A leucine on a helix, with a stretch of antibody light chain gathered around it, is the landmark of this binding site. The target is an antitoxin Xre-like helix-turn-helix domain-containing protein from Gammaproteobacteria, and the binder is an antibody Fv. All structures and outcomes here are computed predictions, and real binding may differ.

Target sequence: MYNQDVTARRGIAQLALKGFFNMASRWQLTRPEAMTLLGLTATSTYANWKNGKTGTIPRDTLERISYLLNIDDSLRAYLPTDTAIIQRLRHPQTPHEKSTSFIERMLQGNVIDIYLVQQELLQHGEQARKQAG

Starting design: VH: QVQLVQSGAEVKKPGSSVKVSCKASGGTFSTGKMHWVRQAPGQGLEYLGYILPESGDTNYNEKFKGRVTITADKSTSTAYMELSSLRSEDTAVYYCARDSNRGIRIDIEYWGQGTMVTVSS VL: DVVMTQSPLSLPVTLGQPASISCRSSQSLELLLGIGKFYWFQQRPGQSPRRLIYKVSNRDSGVPDRFSGSGSGTDFTLKISRVEAEDVGVYYCMQALQDLVTFGQGTKLEIK

Predicted structure:
Amino acid sequence: MYNQDVTARRGIAQLALKGFFNMASRWQLTRPEAMTLLGLTATSTYANWKNGKTGTIPRDTLERISYLLNIDDSLRAYLPTDTAIIQRLRHPQTPHEKSTSFIERMLQGNVIDIYLVQQELLQHGEQARKQAG
Amino acid sequence: QVQLVQSGAEVKKPGSSVKVSCKASGGTFSTGKMHWVRQAPGQGLEYLGYILPESGDTNYNEKFKGRVTITADKSTSTAYMELSSLRSEDTAVYYCARDSNRGIRIDIEYWGQGTMVTVSS
Amino acid sequence: DVVMTQSPLSLPVTLGQPASISCRSSQSLELLLGIGKFYWFQQRPGQSPRRLIYKVSNRDSGVPDRFSGSGSGTDFTLKISRVEAEDVGVYYCMQALQDLVTFGQGTKLEIK
Repeated sequence: MYNQDVTARRGIAQLALKGFFNMASRWQLTRPEAMTLLGLTATSTYANWKNGKTGTIPRDTLERISYLLNIDDSLRAYLPTDTAIIQRLRHPQTPHEKSTSFIERMLQGNVIDIYLVQQELLQHGEQARKQAG
Repeated sequence: QVQLVQSGAEVKKPGSSVKVSCKASGGTFSTGKMHWVRQAPGQGLEYLGYILPESGDTNYNEKFKGRVTITADKSTSTAYMELSSLRSEDTAVYYCARDSNRGIRIDIEYWGQGTMVTVSS
Repeated sequence: DVVMTQSPLSLPVTLGQPASISCRSSQSLELLLGIGKFYWFQQRPGQSPRRLIYKVSNRDSGVPDRFSGSGSGTDFTLKISRVEAEDVGVYYCMQALQDLVTFGQGTKLEIK
């Protein structure tokens, strides 16, 4: 019996990873940073995924990629250049978290860390678009 | 505001090639994808592919892979779509379309005026 | 590949009456995960397409509030609460799974 769900899941995985690696390049992430954001510890798996050599990927990985791509969308809502985006990601944020940047928060390694940054930046992006006019 | 202005109509013979241009103004040309979509007379929209001008990265609809080439010239803010080995069924209006400057994911927002390409013997 | 199927393909409507257009994808777009994106475009006679609805339900700038979008999973709907003469045209749904873009067949809306 032909199973179109299996084929679709492989296609989605490759497309999601393509989006992630494009983002990682534009954010100028190091390999350790990119691996941590994907939830990977094995460099061979990372290399395979970067080259499009993957079957399905864990749902956890799809969630991480989804949140990261939403973060990128939110930053591009009000930052015109990749340089500005990189600076925003790496700049320490609040008095409660002095010396902690968005990227450092996400590099704690858990899916929730990425999600919480997404939620904060999603709200910032919408406010910036409304105020810009 | 973002504006996309395409080259004029073309009449081509089967087996030849056509190259349609799309000049962008407003917004940042290099960081947003430029898409190409066609519409045969009385038919729906059909996606051809995109280019990201800053990197030169392209992605093509599998149906057209091997016949379509999308390029960009950052110095003139112009994208090009070339379709080779033309057939009568390639007769269509060809549109360029521009992302809303999201960069990573596709978010088609702005469209050119269209270029009619007629392929006839 | 993903196939987007619109219904109906032809939609004659009396001015002032509501209209509803369906779009079904052959597989879930993973919208909650942000991998897939879903849009509605309007193409008036003789014009280029115009983005109408983005991210399933958000109206683009200048789109009247009589237009609304909804849906999840594989089933999506565009509604027009009261059709006006300027609404004549063809409506397309579109999905984008990152680099994979697919349009529906189009729904031609006409005034009876």

Antibody residues carry H: for the heavy chain or L: for the light chain and are numbered sequentially along each; target residues have no prefix. At the start, CDR-L3 surrounds that leucine, Leu15, and L:Asp99 pairs with Lys18. CDR-L1 lies along Leu62 and Ser66, while CDR-H3 reaches from Arg26 to Asp73. Each trial is compared with the parent, the best design so far.

Trial 1 changes H:arginine 105 to glycine. The arginine, in CDR-H3, rests against Leu69, hydrogen-bonds to Asn70 and forms a salt bridge with Asp73. Predicted affinity falls, and the parent stays. The variant cannot be placed reliably on the target, probably because glycine leaves this patch uncovered and loosens the loop.

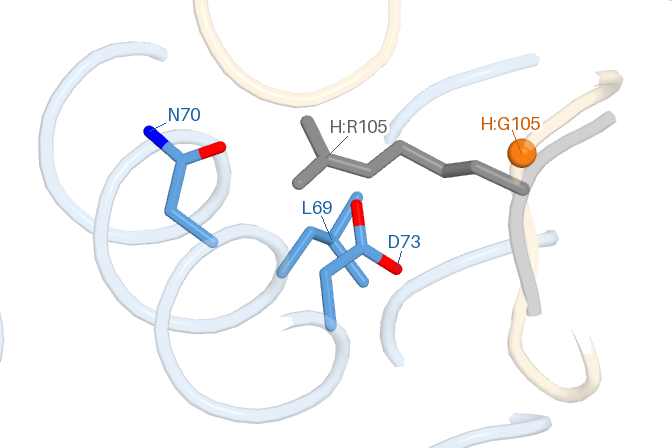
H:arginine 105 to glycine beside Leu69, Asn70 and Asp73, with the old side chain gray, the new residue orange and the target blue. Throughout, dashed lines are the polar contacts of just the one model drawn; the text goes by what most predictions agree on, which may be fewer bonds.

Trial 2 changes H:asparagine 101 to arginine and L:isoleucine 35 to phenylalanine. The asparagine grazes Arg76, and the isoleucine lies against Leu62 and Ser66. This variant is expected to be a weaker binder and is set aside. Its pose is uncertain. Repulsion from Arg76 or crowding by the ring could contribute, but the two cannot be separated.

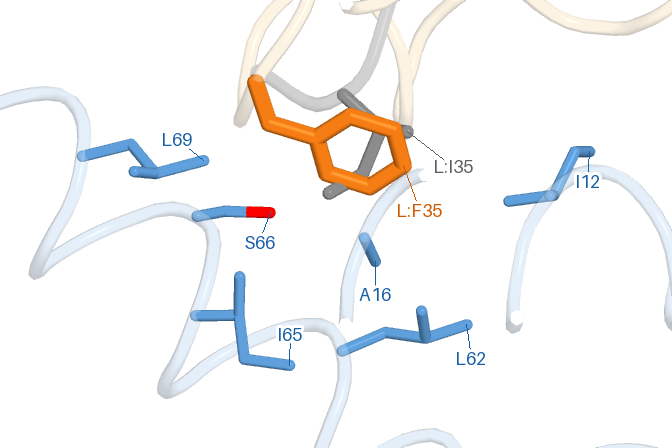
L:isoleucine 35 to phenylalanine, near Leu62, Ile65 and Ser66.

Trial 3 changes H:isoleucine 104 to serine and L:isoleucine 35 to glycine. The first contacts Asn22, Met23, Arg26 and Asp72, the second Leu62 and Ser66. Predicted affinity is lower, so neither is kept. No dependable pose emerges; shrinking both side chains may remove too much contact surface.

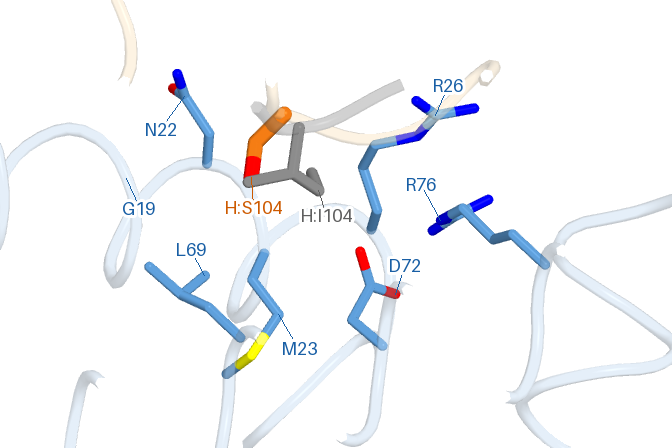
H:isoleucine 104 to serine, among Asn22, Met23, Arg26 and Asp72.

Trial 4 changes H:threonine 31 to tyrosine and H:isoleucine 104 to leucine. The threonine, in CDR-H1, only brushes Arg26, part of the patch the isoleucine occupies. Predicted affinity falls, and the parent is retained. The model is unsure of the complex, leaving no contacts to explain the loss.

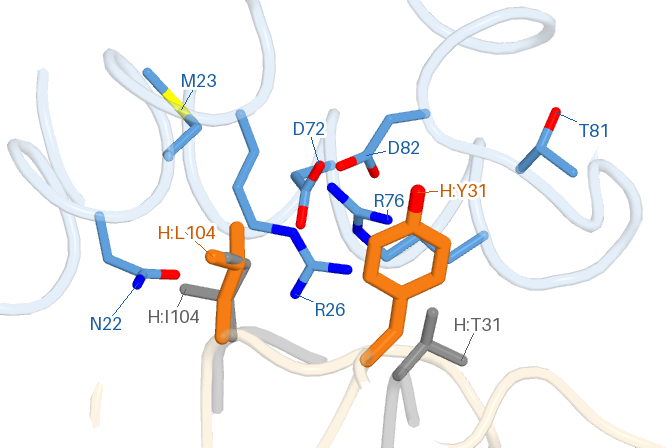
H:threonine 31 to tyrosine and H:isoleucine 104 to leucine, with Asn22, Arg26 and Asp72.

Trial 5 changes L:lysine 37 to arginine and L:glutamine 98 to leucine. The lysine, in CDR-L1, scarcely reaches Asn70 and Asp73, while the glutamine, in CDR-L3, leans on Leu15. Predicted affinity rises, and this becomes the parent. L:Arg37 forms a salt bridge with Asp73, and L:Leu98 covers Leu15 and Ala16, although H:Ile104 loses Met23 and Arg26. Arginine's longer reach and leucine's match to a nonpolar surface could each help.

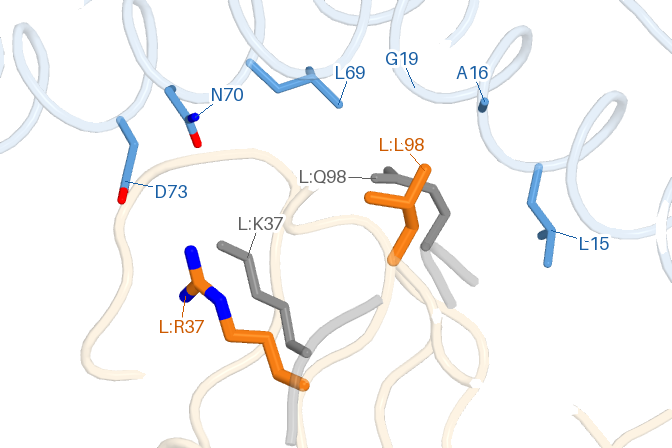
L:lysine 37 to arginine and L:glutamine 98 to leucine, with Leu15, Ala16, Asn70 and Asp73.

Trial 6 changes H:arginine 102 to lysine and L:leucine 33 to glutamate. The arginine lies against Arg76 and hydrogen-bonds to its backbone; the leucine contacts Arg59 and Glu63, with its own backbone bonded to Ser66. Predicted affinity is about the same, and the parent stays. The antibody shifts, leaving both new residues with only faint contacts. A backbone hydrogen bond from L:Gly34 to Ser66 may partly compensate.

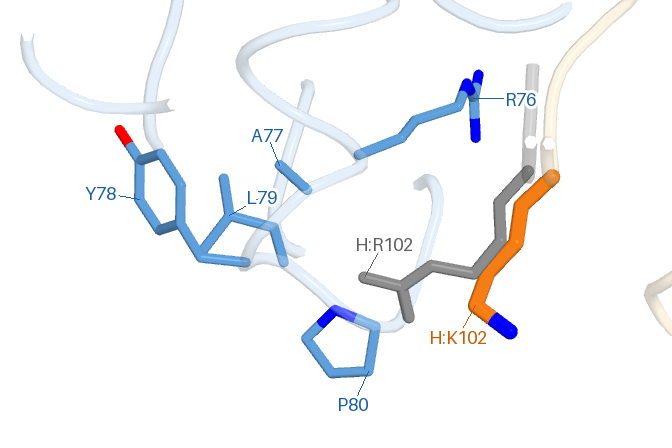
H:arginine 102 to lysine, beside the stretch from Arg76 to Pro80.

Trial 7 changes H:glycine 103 to glutamate, at a CDR-H3 position just within reach of Asp72 and Arg76. The result is expected to be a weaker binder and is dropped. The glutamate lands near Asp73, and repulsion between the acids plausibly drives the accompanying shift in pose. New contacts form elsewhere, but H:Asn101 loses its hydrogen bond to Asp73 and H:Glu54 its salt bridge with Arg26.

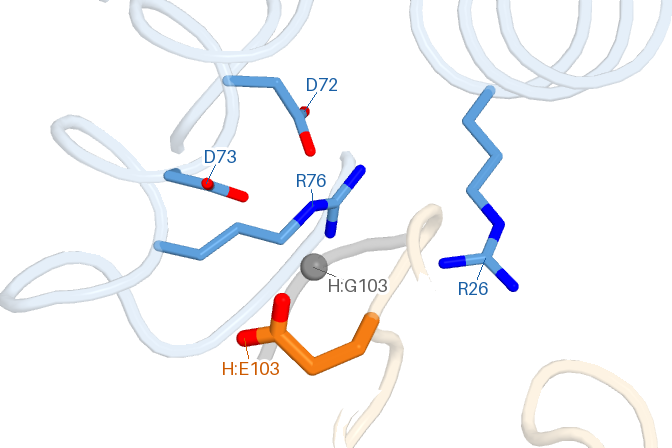
H:glycine 103 to glutamate, near Asp72, Asp73 and Arg76.

Trial 8 changes L:glutamate 30 to alanine. This CDR-L1 glutamate forms a salt bridge with Arg59. Predicted affinity hardly moves, and the parent stands. Alanine makes no lasting contact, which suggests the bridge adds little, as is common when water competes for the charges.

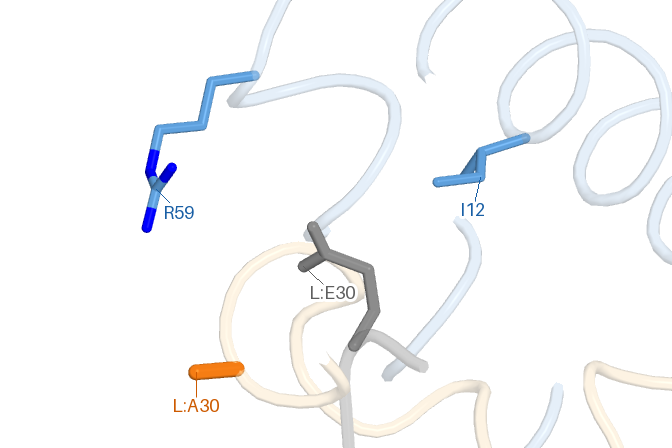
L:glutamate 30 to alanine, with Ile12 and Arg59.

Trial 9 changes L:isoleucine 35 to leucine. In this parent the isoleucine only skims Ile12 and Ala16. Predicted affinity is essentially unchanged, so isoleucine stays. The leucine settles against Ser66, and these equally sized nonpolar side chains seem interchangeable here.

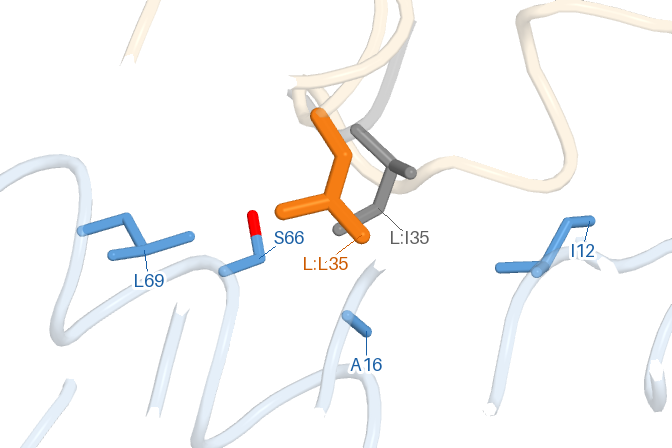
L:isoleucine 35 to leucine, near Ile12, Ala16 and Ser66.

Trial 10 changes H:isoleucine 104 to leucine and L:leucine 100 to proline. The isoleucine now contacts Gly19, Asn22 and Leu69, and L:Leu100 sits on Leu15. Predicted affinity falls sharply, and both changes are discarded. No trustworthy pose remains. Proline may distort CDR-L3 at Leu15, but H:Leu104 also appears in trial 4 and could share the blame.

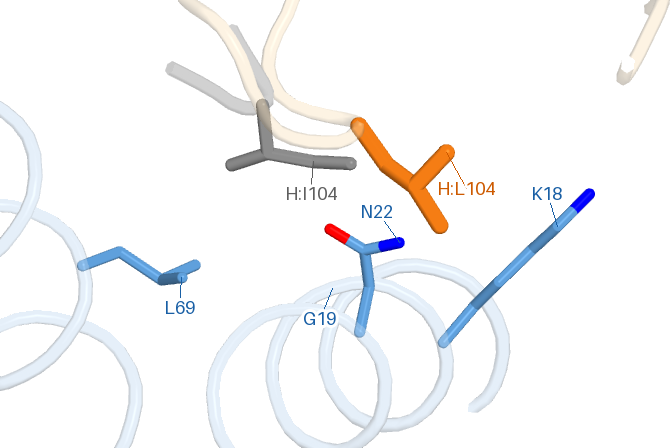
H:isoleucine 104 to leucine, among Lys18, Gly19, Asn22 and Leu69.

Trial 11 changes L:glutamine 27 to methionine, where CDR-L1 meets Ala8. Predicted affinity holds roughly level, and the parent is kept. Methionine contacts Ile12 instead, and L:Ile35 gains Ala16, apparently an even trade at the edge of the site.

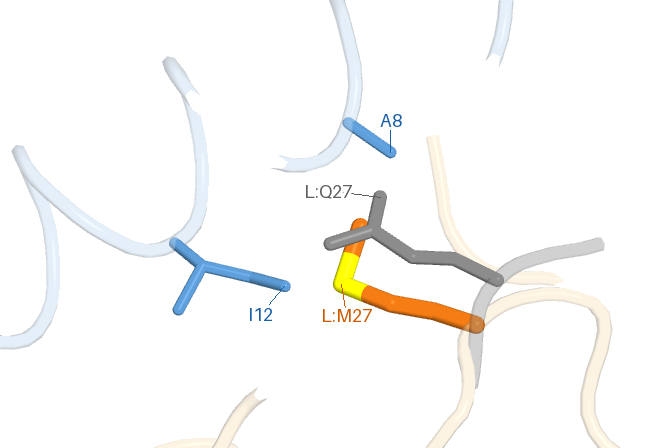
L:glutamine 27 to methionine, beside Ala8 and Ile12.

Trial 12 changes L:leucine 98 to tryptophan. The leucine covers Leu15 and Ala16. Predicted affinity is lower, so leucine remains. Tryptophan reaches Ala16, Ile65 and Leu69 but leaves Leu15, and the antibody moves, breaking the salt bridge from H:Glu54 to Arg26. The ring is probably too large to fit without displacing its neighbours.

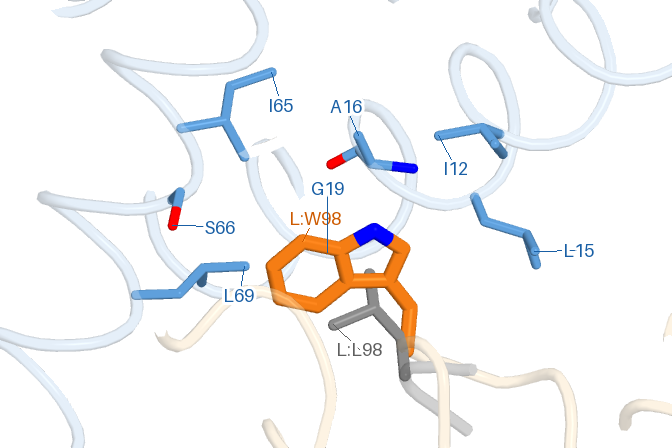
L:leucine 98 to tryptophan, among Leu15, Ala16, Ile65 and Leu69.

Trial 13 changes H:arginine 105 to phenylalanine. Here the arginine rests on Leu69 and hydrogen-bonds to that residue's backbone and to Asn70, but no longer pairs with Asp73. Predicted affinity is higher, giving a new parent. The ring spreads across Leu69, Asn70 and Asp73, the L:Gly34 backbone bonds to Asn70, and L:Lys55 pairs with Asp73. These gains seem to outweigh the loss of the H:Glu54 bridge to Arg26 and the approach of L:Lys55 to Arg129. Together with trial 1, this suggests that covering the patch matters more than positive charge.

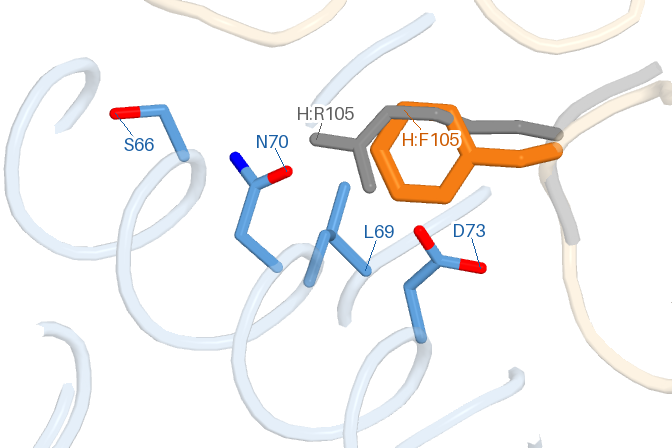
H:arginine 105 to phenylalanine, with Leu69, Asn70 and Asp73.

Trial 14 changes L:leucine 33 to tryptophan and L:asparagine 58 to arginine. The leucine contacts Leu62 and Glu63 and bonds through its backbone to Ser66; the asparagine, in CDR-L2, grazes Glu126. Predicted affinity falls, and neither is kept. Tryptophan only brushes Asn70, which loses its contacts with H:Phe105 and L:Gly34, and the arginine sits near Arg129. Lost packing, charge repulsion or both may be responsible.

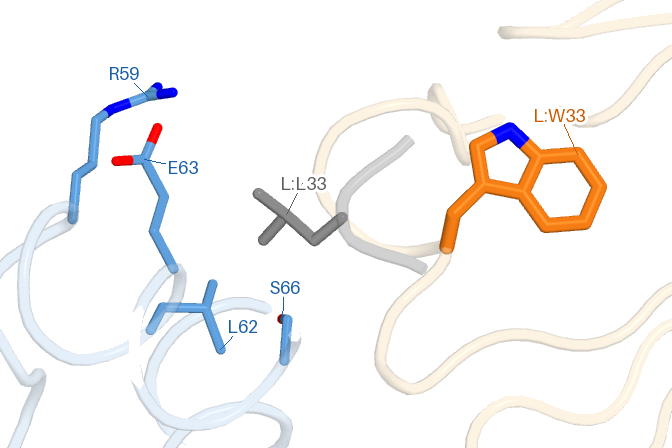
L:leucine 33 to tryptophan, near Leu62, Glu63 and Ser66.

Trial 15 changes H:isoleucine 104 to aspartate. In this parent the isoleucine lies against Gly19 and Leu69. The variant is expected to be a stronger binder and is carried forward. Aspartate keeps both contacts and adds a salt bridge with Arg26, while L:Leu100 regains Leu15. The new charge pair likely outweighs both the nearness of Asp72 and a lost backbone hydrogen bond from H:Arg102 to Arg26.

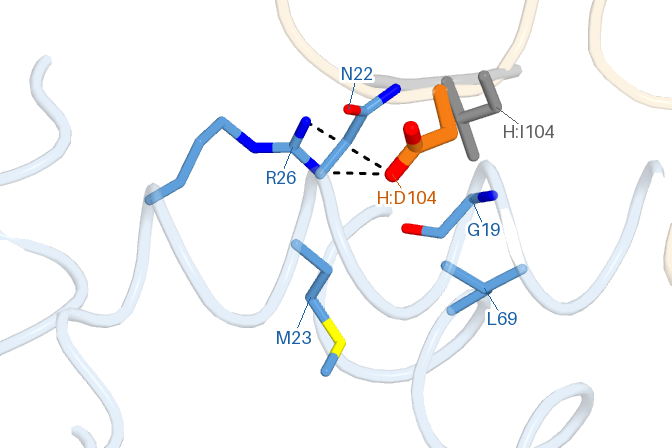
H:isoleucine 104 to aspartate, among Gly19, Arg26 and Leu69.

That design is the best overall. It carries H:Asp104, H:Phe105, L:Arg37 and L:Leu98, its interface is modelled with confidence, and its predicted affinity is far higher than the starting design's.

Final design: VH: QVQLVQSGAEVKKPGSSVKVSCKASGGTFSTGKMHWVRQAPGQGLEYLGYILPESGDTNYNEKFKGRVTITADKSTSTAYMELSSLRSEDTAVYYCARDSNRGDFIDIEYWGQGTMVTVSS VL: DVVMTQSPLSLPVTLGQPASISCRSSQSLELLLGIGRFYWFQQRPGQSPRRLIYKVSNRDSGVPDRFSGSGSGTDFTLKISRVEAEDVGVYYCMQALLDLVTFGQGTKLEIK

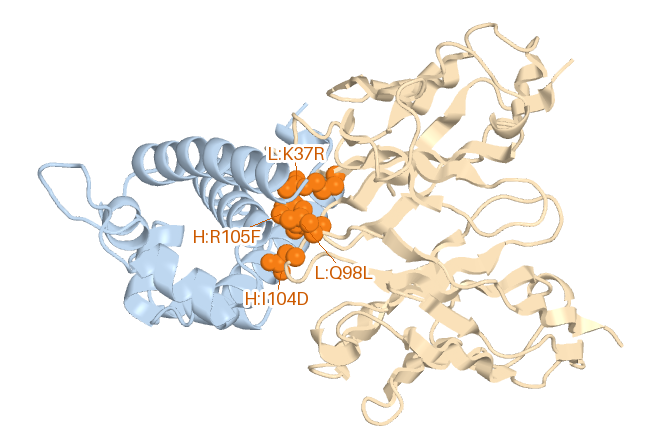
The whole final complex, with the target pale blue, the binder pale orange and the side chains that differ from the start as orange spheres.

For this target, the predictions favor medium-sized nonpolar side chains around Leu15, supplied by L:Leu97, L:Leu98 and L:Leu100, with L:Asp99 pairing with Lys18. In CDR-H3 they favor a short acid facing Arg26 at H:104 and an aromatic ring over Leu69 and Asn70 at H:105. Asp73 suits positive or hydrogen-bonding partners, here L:Arg37, L:Lys55 and H:Asn101, although the benefit of L:Arg37 is seen only together with L:Leu98.

L:27, L:30 and L:35 each tolerate the single change tried there. The predictions argue against glycine at H:105, an acid near Asp73 at H:103 and tryptophan at L:98. Less certainly, because the changes come in pairs, they also caution against proline at L:100, leucine at H:104, large rings at L:33 or L:35, and added positive charge beside Arg76 or Arg129.